# Tuning an antibody against a DUF982 protein

The target is a DUF982 domain-containing protein.

Target sequence: MSERTFEIPVFVRAAEGLIQEIACLEDACDFLDEWPKHRRGVIYETAKRACHRAFDGLMTLKAARDAFAGFARSARILEDVSTAVPWVAGKAGETGGVAA

Starting antibody Fv, numbered sequentially along each chain: VH: EVQLVQSGAEVKKPGSSVKVSCKASGGSFSRYLYSWVRQAPGQGLEWMGVINPIKGITNYAQKFQGRVTITADESTSTAYMELSSLRSEDTAVYYCARADVNSGVLESWGQGTLVTVSS VL: NFMLTQPHSVSESPGKTVTISCTRSSGEIRLHRFQWYQQRPGSAPTTVIYENNKRPSGVPDRFSGSIDSSSNSASLTISGLKTEDEADYYCQSFHRSRLLFVFGGGTKLTVL

The two are predicted to dock like this:
Amino acid sequence: MSERTFEIPVFVRAAEGLIQEIACLEDACDFLDEWPKHRRGVIYETAKRACHRAFDGLMTLKAARDAFAGFARSARILEDVSTAVPWVAGKAGETGGVAA
Amino acid sequence: EVQLVQSGAEVKKPGSSVKVSCKASGGSFSRYLYSWVRQAPGQGLEWMGVINPIKGITNYAQKFQGRVTITADESTSTAYMELSSLRSEDTAVYYCARADVNSGVLESWGQGTLVTVSS
Amino acid sequence: NFMLTQPHSVSESPGKTVTISCTRSSGEIRLHRFQWYQQRPGSAPTTVIYENNKRPSGVPDRFSGSIDSSSNSASLTISGLKTEDEADYYCQSFHRSRLLFVFGGGTKLTVL
């Protein structure tokens, strides 16, 4: 278990409906690093700053997680985490989440 | 304490397929990721793909997408890698390695399986 | 995807200290976890550093790992260099949510 694990993961839809589980700050930073540069607006920068501040202990993990979820919502890639997702590998191809 | 024992060396013709096995001893097979990494003579390590046995989820390096299939059999604690449409440049030592699900560290490596592709 | 770049080779005399770098092409290096593997000729790789700076049981404390934000690189440092340290060294990072493993190109360490 990572010391930077979110209490509640954020699930995002990547290319072609593949679902990725963002379960920690490292996952969030990986995702943000791969986000297209031309789509990096103010909400993206806010989420990136929040994750960096949480990594430095200047912001809670929950606040960073919520900022990332806000970015994901703004980018229209946020997925509902509640009941459907234990098999979040999409039909377009299997990509992994973390084994719970 | 855990050992990964791979199947023996193989000689294959171009266009054929090879399936390498990787048997894990020491229990807890499904709690880890099983990654496959190859190394051509004189070259570096090249990641091919991985399986999470519990979830049955795989991911493959783009270079091998469509040619590689990685599977796992919990009942025998064995992971498999099958590479099809073999070419001479697929000649390499193929390693399986057990990875921690969080950090991705490849904690244990098999002994390697030499696959030679020649006509 | 990101790339990890290592020098092709490094060399140093016994008893001295050598540092092998691993540069990440994008993203801040301090936000990612890095592993280092040693591979002697004819053998499978073995882990010498994991999670940036941790040593597995049995790895001597003269092996250490570090991160440098200014150069955006991870480093493996081997002090008190011994001839048995002559090997290839690979850095590796893991993209967990995509189950993606990325290796550096490897560095051949020669002990002269």

Every structure and change in binding here comes from computation rather than experiment.

## Light-chain CDR-L1 and CDR-L3

Light-chain R33 rests against target E26. Does R33->N enhance predicted binding?

Result: No, it diminishes it. The model cannot place this design reliably. A positive charge near acidic E26 may help hold the loop against the target.

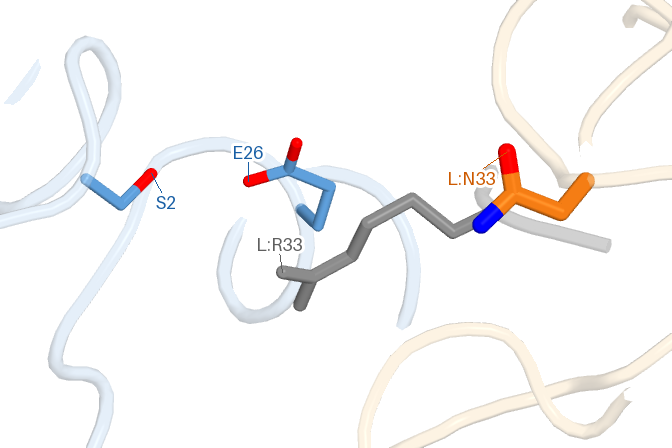
Light-chain R33->N near target S2 and E26, with the old side chain gray, the new one orange and target residues blue. Each close-up shows one of several predicted models, with close polar atoms joined by dashes; the text counts only contacts that most of the models share.

Light-chain H95 lies against target D30 and hydrogen-bonds to E34. Is H95->Q predicted to be affinity-enhancing, affinity-reducing or neutral?

Result: Affinity-enhancing, and this design becomes the template for further mutations. Q95 keeps the D30 contact but not the hydrogen bond. The antibody shifts: light-chain N1 gains a backbone hydrogen bond to target E34, and light-chain S97 loses its bond to target Q20. The benefit may come from this reseating.

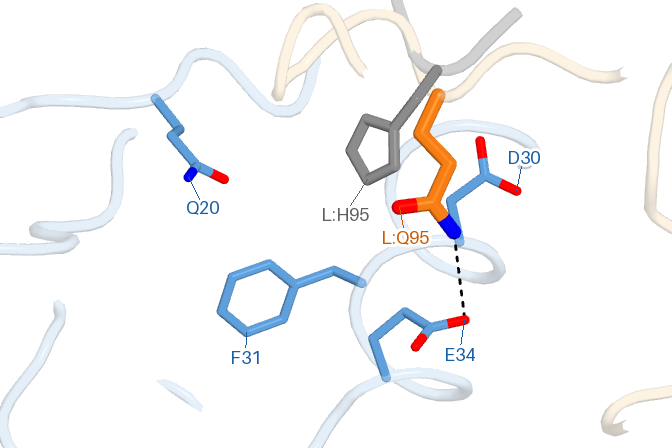
Light-chain H95->Q with target Q20, D30, F31 and E34.

## Heavy-chain CDR-H2

Heavy-chain G56 has no lasting contact with the target. Does G56->H raise, lower or preserve modelled binding?

Result: It preserves it, and the template stays. Although the pose moves, histidine finds no steady partner either.

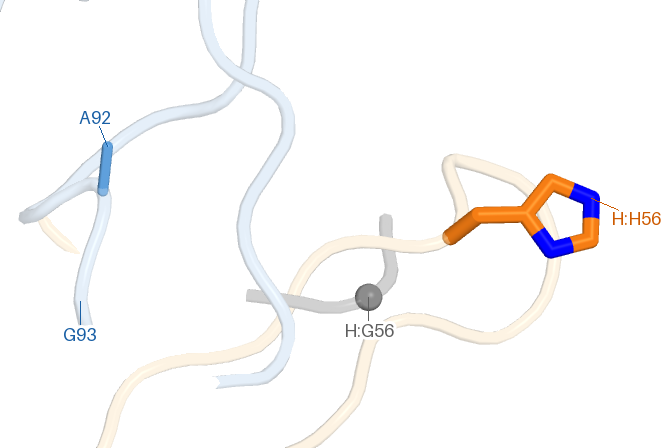
Heavy-chain G56->H near target A92 and G93.

Heavy-chain K55 just grazes target E21. What happens to predicted binding with K55->L?

Result: It probably stays level, so K55 remains. Leucine leans on target E94, and light-chain R96 gains a salt bridge to target E21, with no apparent net benefit.

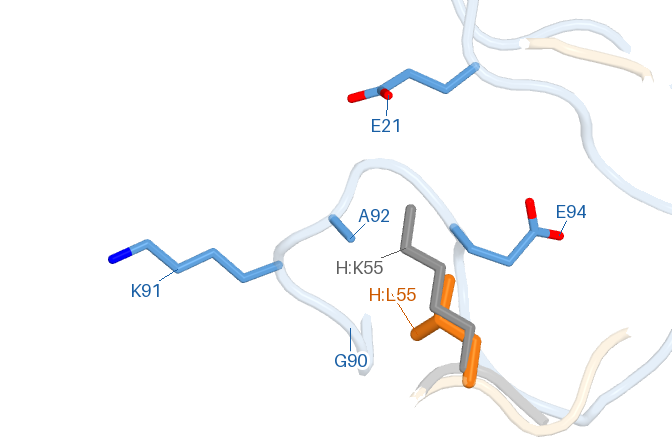
Heavy-chain K55->L with target E21, K91 and E94.

## Around the target's acidic helix

Light-chain R96 forms a salt bridge with target D27, while light-chain R98 lies against target E34. Do R96->Y and R98->D together enhance predicted binding?

Result: No, they greatly diminish it, and no reliable pose emerges. Removing two positive charges and adding a negative one likely suits this acidic surface poorly, though the two mutations' effects cannot be separated.

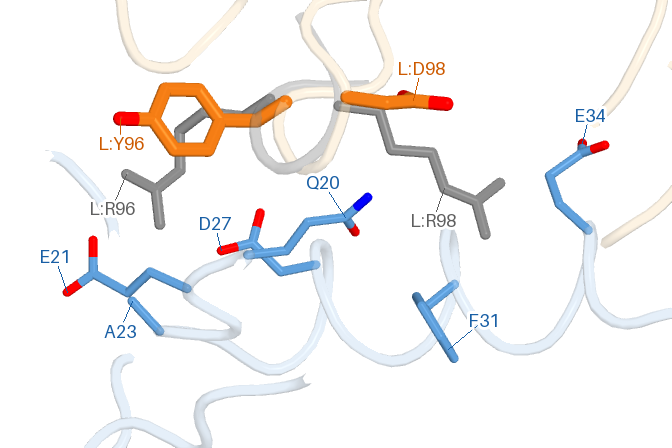
Light-chain R96->Y and R98->D, laid onto the template's pose, with target E21, D27 and E34.

Light-chain G27 brushes target D33. Is G27->Y expected to be affinity-enhancing, affinity-reducing or neutral?

Result: Affinity-reducing. Tyrosine hydrogen-bonds to target H52, and in the shifted pose light-chain I29 meets target C29 and L32. But light-chain L31 leaves target C29 and H52, light-chain N1 loses its hydrogen bond, and light-chain E28 approaches the similarly charged target D30. Disturbed packing and repulsion plausibly outweigh the gains.

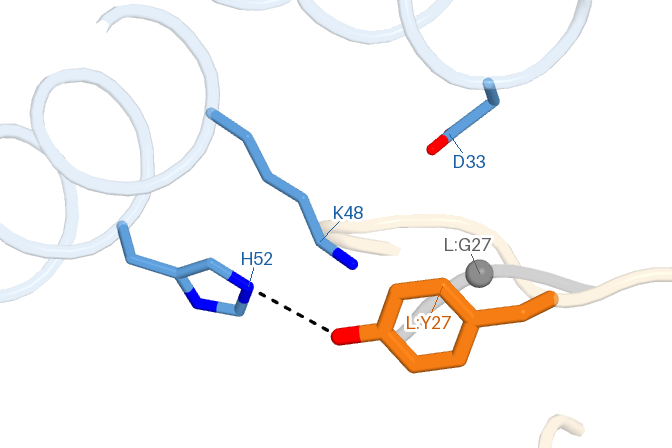
Light-chain G27->Y with target D33, K48 and H52.

In the template, light-chain R33 only skims target E26, while light-chain R96 pairs with target D27. Does combining R33->Y with R96->A raise, lower or preserve computed binding?

Result: It lowers it sharply, leaving no dependable pose. Once more, two arginines facing acidic residues are gone, suggesting lost electrostatic attraction.

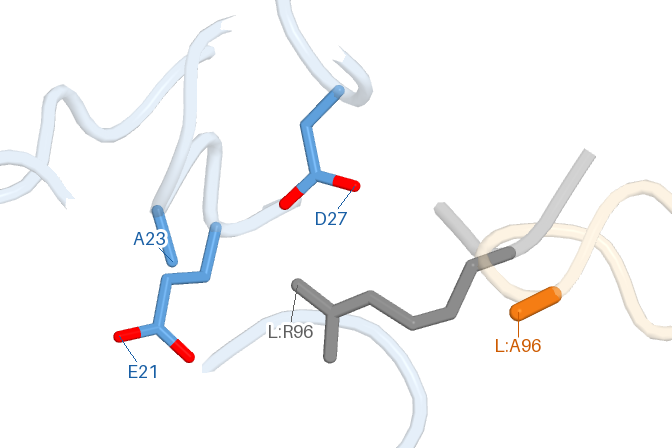
Light-chain R96->A with target E21, A23 and D27.

## The heavy-chain edge

Heavy-chain I54 has no steady target partner. What happens to modelled binding with I54->Y?

Result: It probably stays level, and the mutation is not kept. The pose shifts and tyrosine just reaches target T95, presumably too lightly to matter.

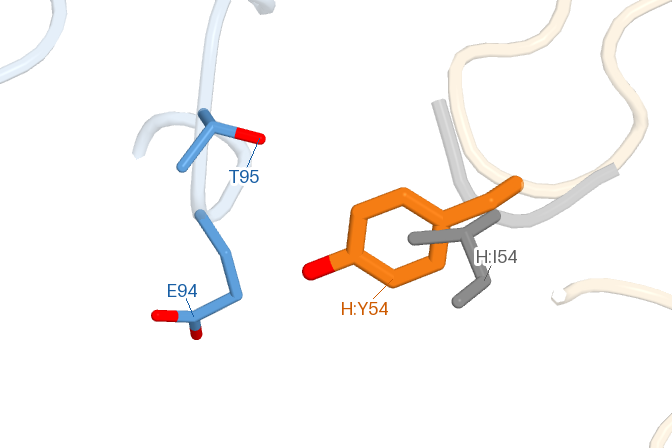
Heavy-chain I54->Y near target E94 and T95.

## The light chain along target D27 to E34

Light-chain R98 sits against target E34. Does R98->T alone enhance predicted binding?

Result: No, it diminishes it. The antibody moves, and threonine makes only a glancing contact with target Q20. Arginine's reach, its charge or both seem useful beside E34.

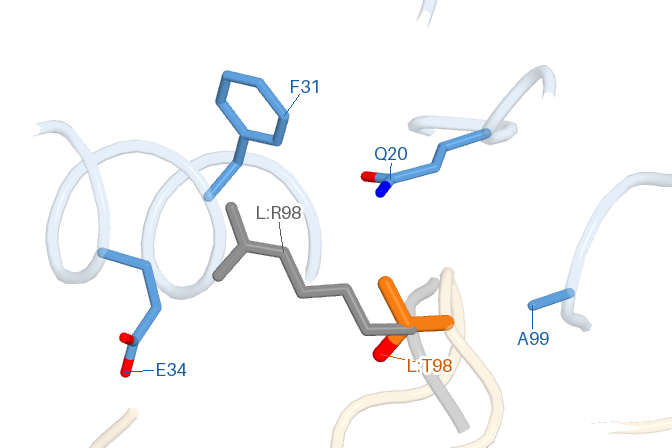
Light-chain R98->T with target Q20, F31 and E34.

Light-chain R96 and R98 meet target D27 and E34, respectively. Is R96->D with R98->I predicted to be affinity-enhancing, affinity-reducing or neutral?

Result: Strongly affinity-reducing. The model settles on no trustworthy arrangement. Besides the loss of both arginines, an aspartate at 96 would probably repel D27.

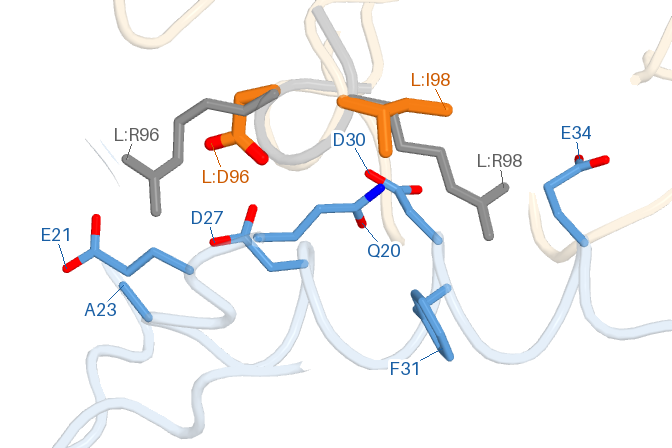
Light-chain R96->D and R98->I, laid onto the template's pose, with target D27, D30 and E34.

Light-chain H32 hydrogen-bonds to target D30 and D33, and light-chain R96 bridges to target D27. Do H32->N and R96->H together raise, lower or preserve predicted binding?

Result: They lower it. In a shifted pose, N32 contacts target E26 instead, and H96 holds D27 by a hydrogen bond. Light-chain R33 and S97 also engage D27, and light-chain E28 gains a backbone hydrogen bond to D33, but light-chain L31 loses target H52. The new contacts apparently cannot replace the old ones.

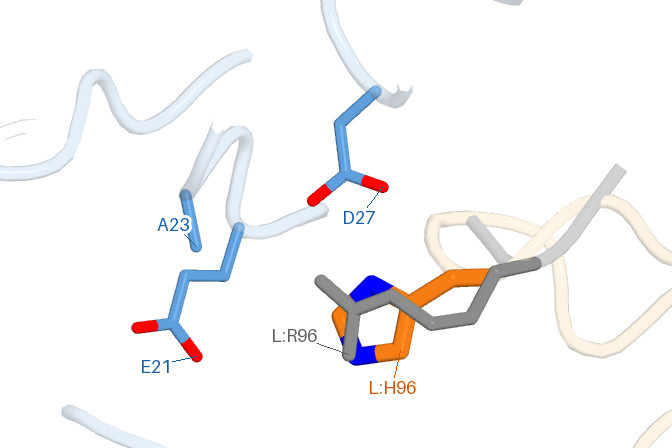
Light-chain R96->H with target E21, A23 and D27.

Light-chain S97 lightly touches target Q20, E21, I22 and D27. What happens to computed binding with S97->R?

Result: It probably stays level, so the template is unchanged. Arginine hydrogen-bonds to target Q20, forms a salt bridge with E34 and lies along D27, D30 and F31. However, the pose shifts, light-chain R33 nears positively charged target R4, and light-chain N1 loses its bond to E34. Gains and costs may cancel.

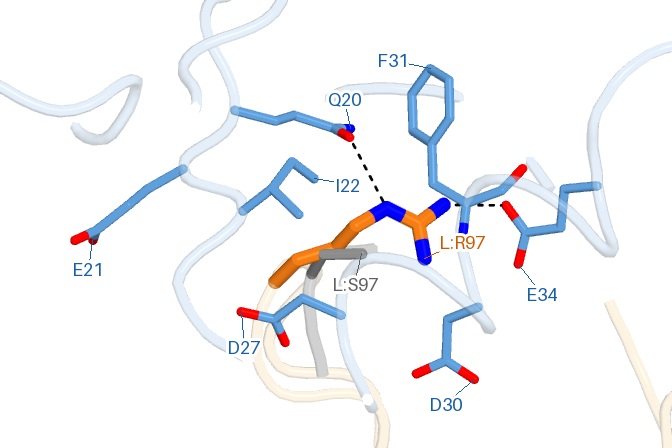
Light-chain S97->R with target Q20, D27, D30, F31 and E34.

At the same lightly engaged serine, does light-chain S97->E enhance predicted binding?

Result: No, it diminishes it. Glutamate presses against target I22, D27 and D30. Repulsion from those aspartates likely outweighs a new salt bridge between light-chain R33 and D27.

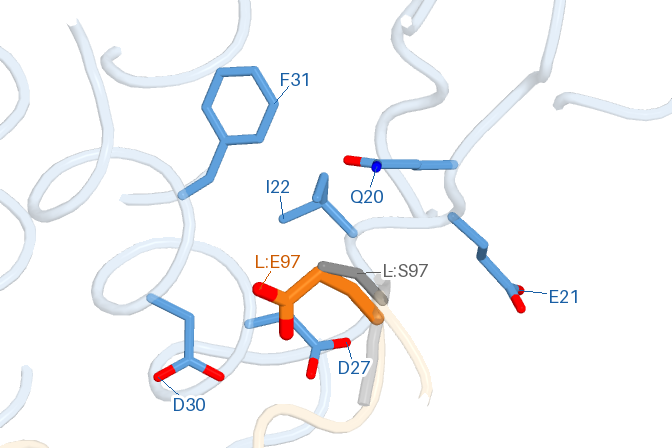
Light-chain S97->E with target I22, D27 and D30.

Light-chain S97->A simply removes that serine's hydroxyl. Is it modelled as affinity-enhancing, affinity-reducing or neutral?

Result: Affinity-enhancing, and A97 joins Q95 in the template. Alanine grazes the same residues as serine, so the contacts do not explain the gain. It may avoid the cost of partly burying a hydroxyl that lacks a steady partner.

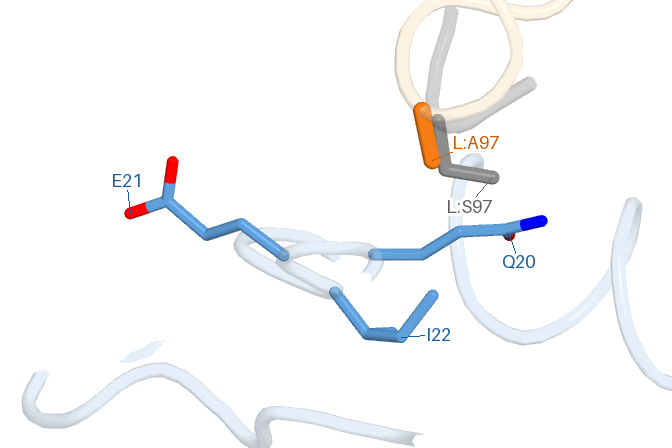
Light-chain S97->A with target Q20, E21 and I22.

Light-chain H32 hydrogen-bonds to target D30 and D33, whereas light-chain F34 makes no lasting target contact. Do H32->K and F34->I together raise, lower or preserve predicted binding?

Result: They raise it, and both enter the template. K32 forms salt bridges with both aspartates, while I34 has no steady target partner. Light-chain Q95 gains a hydrogen bond to target E34, and light-chain R24 loses its salt bridge to D33. Lysine's full positive charge is a plausible explanation, but neither mutation is tested alone.

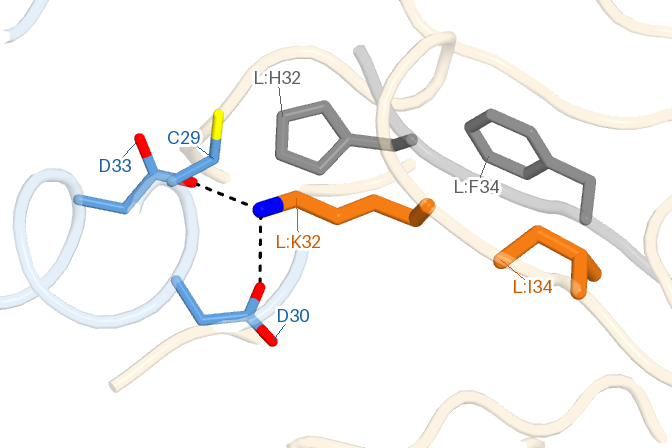
Light-chain H32->K and F34->I with target C29, D30 and D33.

## CDR-H2 and the target's tail

Heavy-chain T58 makes no stable target contact. What happens to predicted binding with T58->L?

Result: It probably stays level, and T58 is retained. The pose shifts and leucine skims target G90 through E94 and G97, a glycine-rich stretch that likely offers little hydrophobic surface.

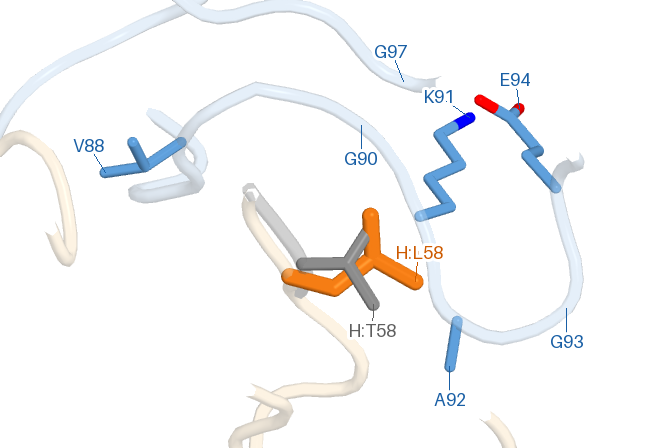
Heavy-chain T58->L with target V88, G90 through E94, and G97.

## The whole interface

The best design carries light-chain H32->K, F34->I, H95->Q and S97->A, and its predicted binding is far better than that of the starting antibody.

Final sequence: VH: EVQLVQSGAEVKKPGSSVKVSCKASGGSFSRYLYSWVRQAPGQGLEWMGVINPIKGITNYAQKFQGRVTITADESTSTAYMELSSLRSEDTAVYYCARADVNSGVLESWGQGTLVTVSS VL: NFMLTQPHSVSESPGKTVTISCTRSSGEIRLKRIQWYQQRPGSAPTTVIYENNKRPSGVPDRFSGSIDSSSNSASLTISGLKTEDEADYYCQSFQRARLLFVFGGGTKLTVL

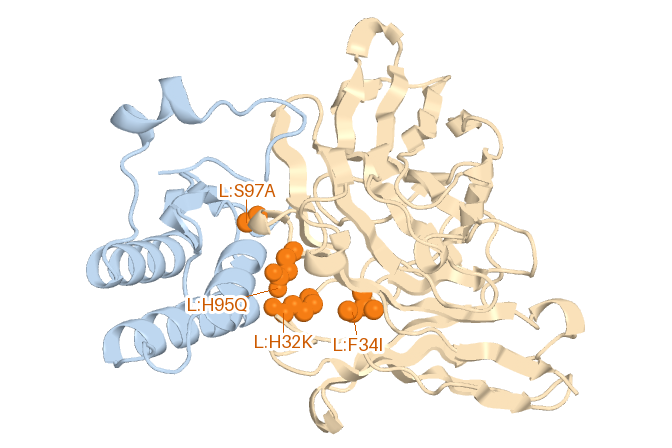
The final complex, with the target pale blue, the antibody pale orange and the mutated side chains as orange spheres.

The predictions favor a light chain that meets the target's acidic residues with well-placed positive charges. In the confidently modelled final interface, light-chain K32 pairs with target D30 and D33, light-chain R96 with target D27, and light-chain R30 with target D56. Light-chain R33 and R98 are also worth keeping, since replacing either weakens predicted binding.

Around those charges, light-chain L31 supplies hydrophobic contact with target C29, H52 and F55. The predictions prefer polar glutamine at light-chain 95, beside target D30 and E34, and small, uncharged alanine at 97. Heavy-chain K55 ends up in a salt bridge with target E21, but the CDR-H2 mutations tried make little difference.

The predictions disfavor stripping arginines from the acidic face, adding carboxylates to CDR-L3, and putting a bulky ring at light-chain G27. Extra contacts alone are not enough, especially when they displace existing ones or bring like charges together.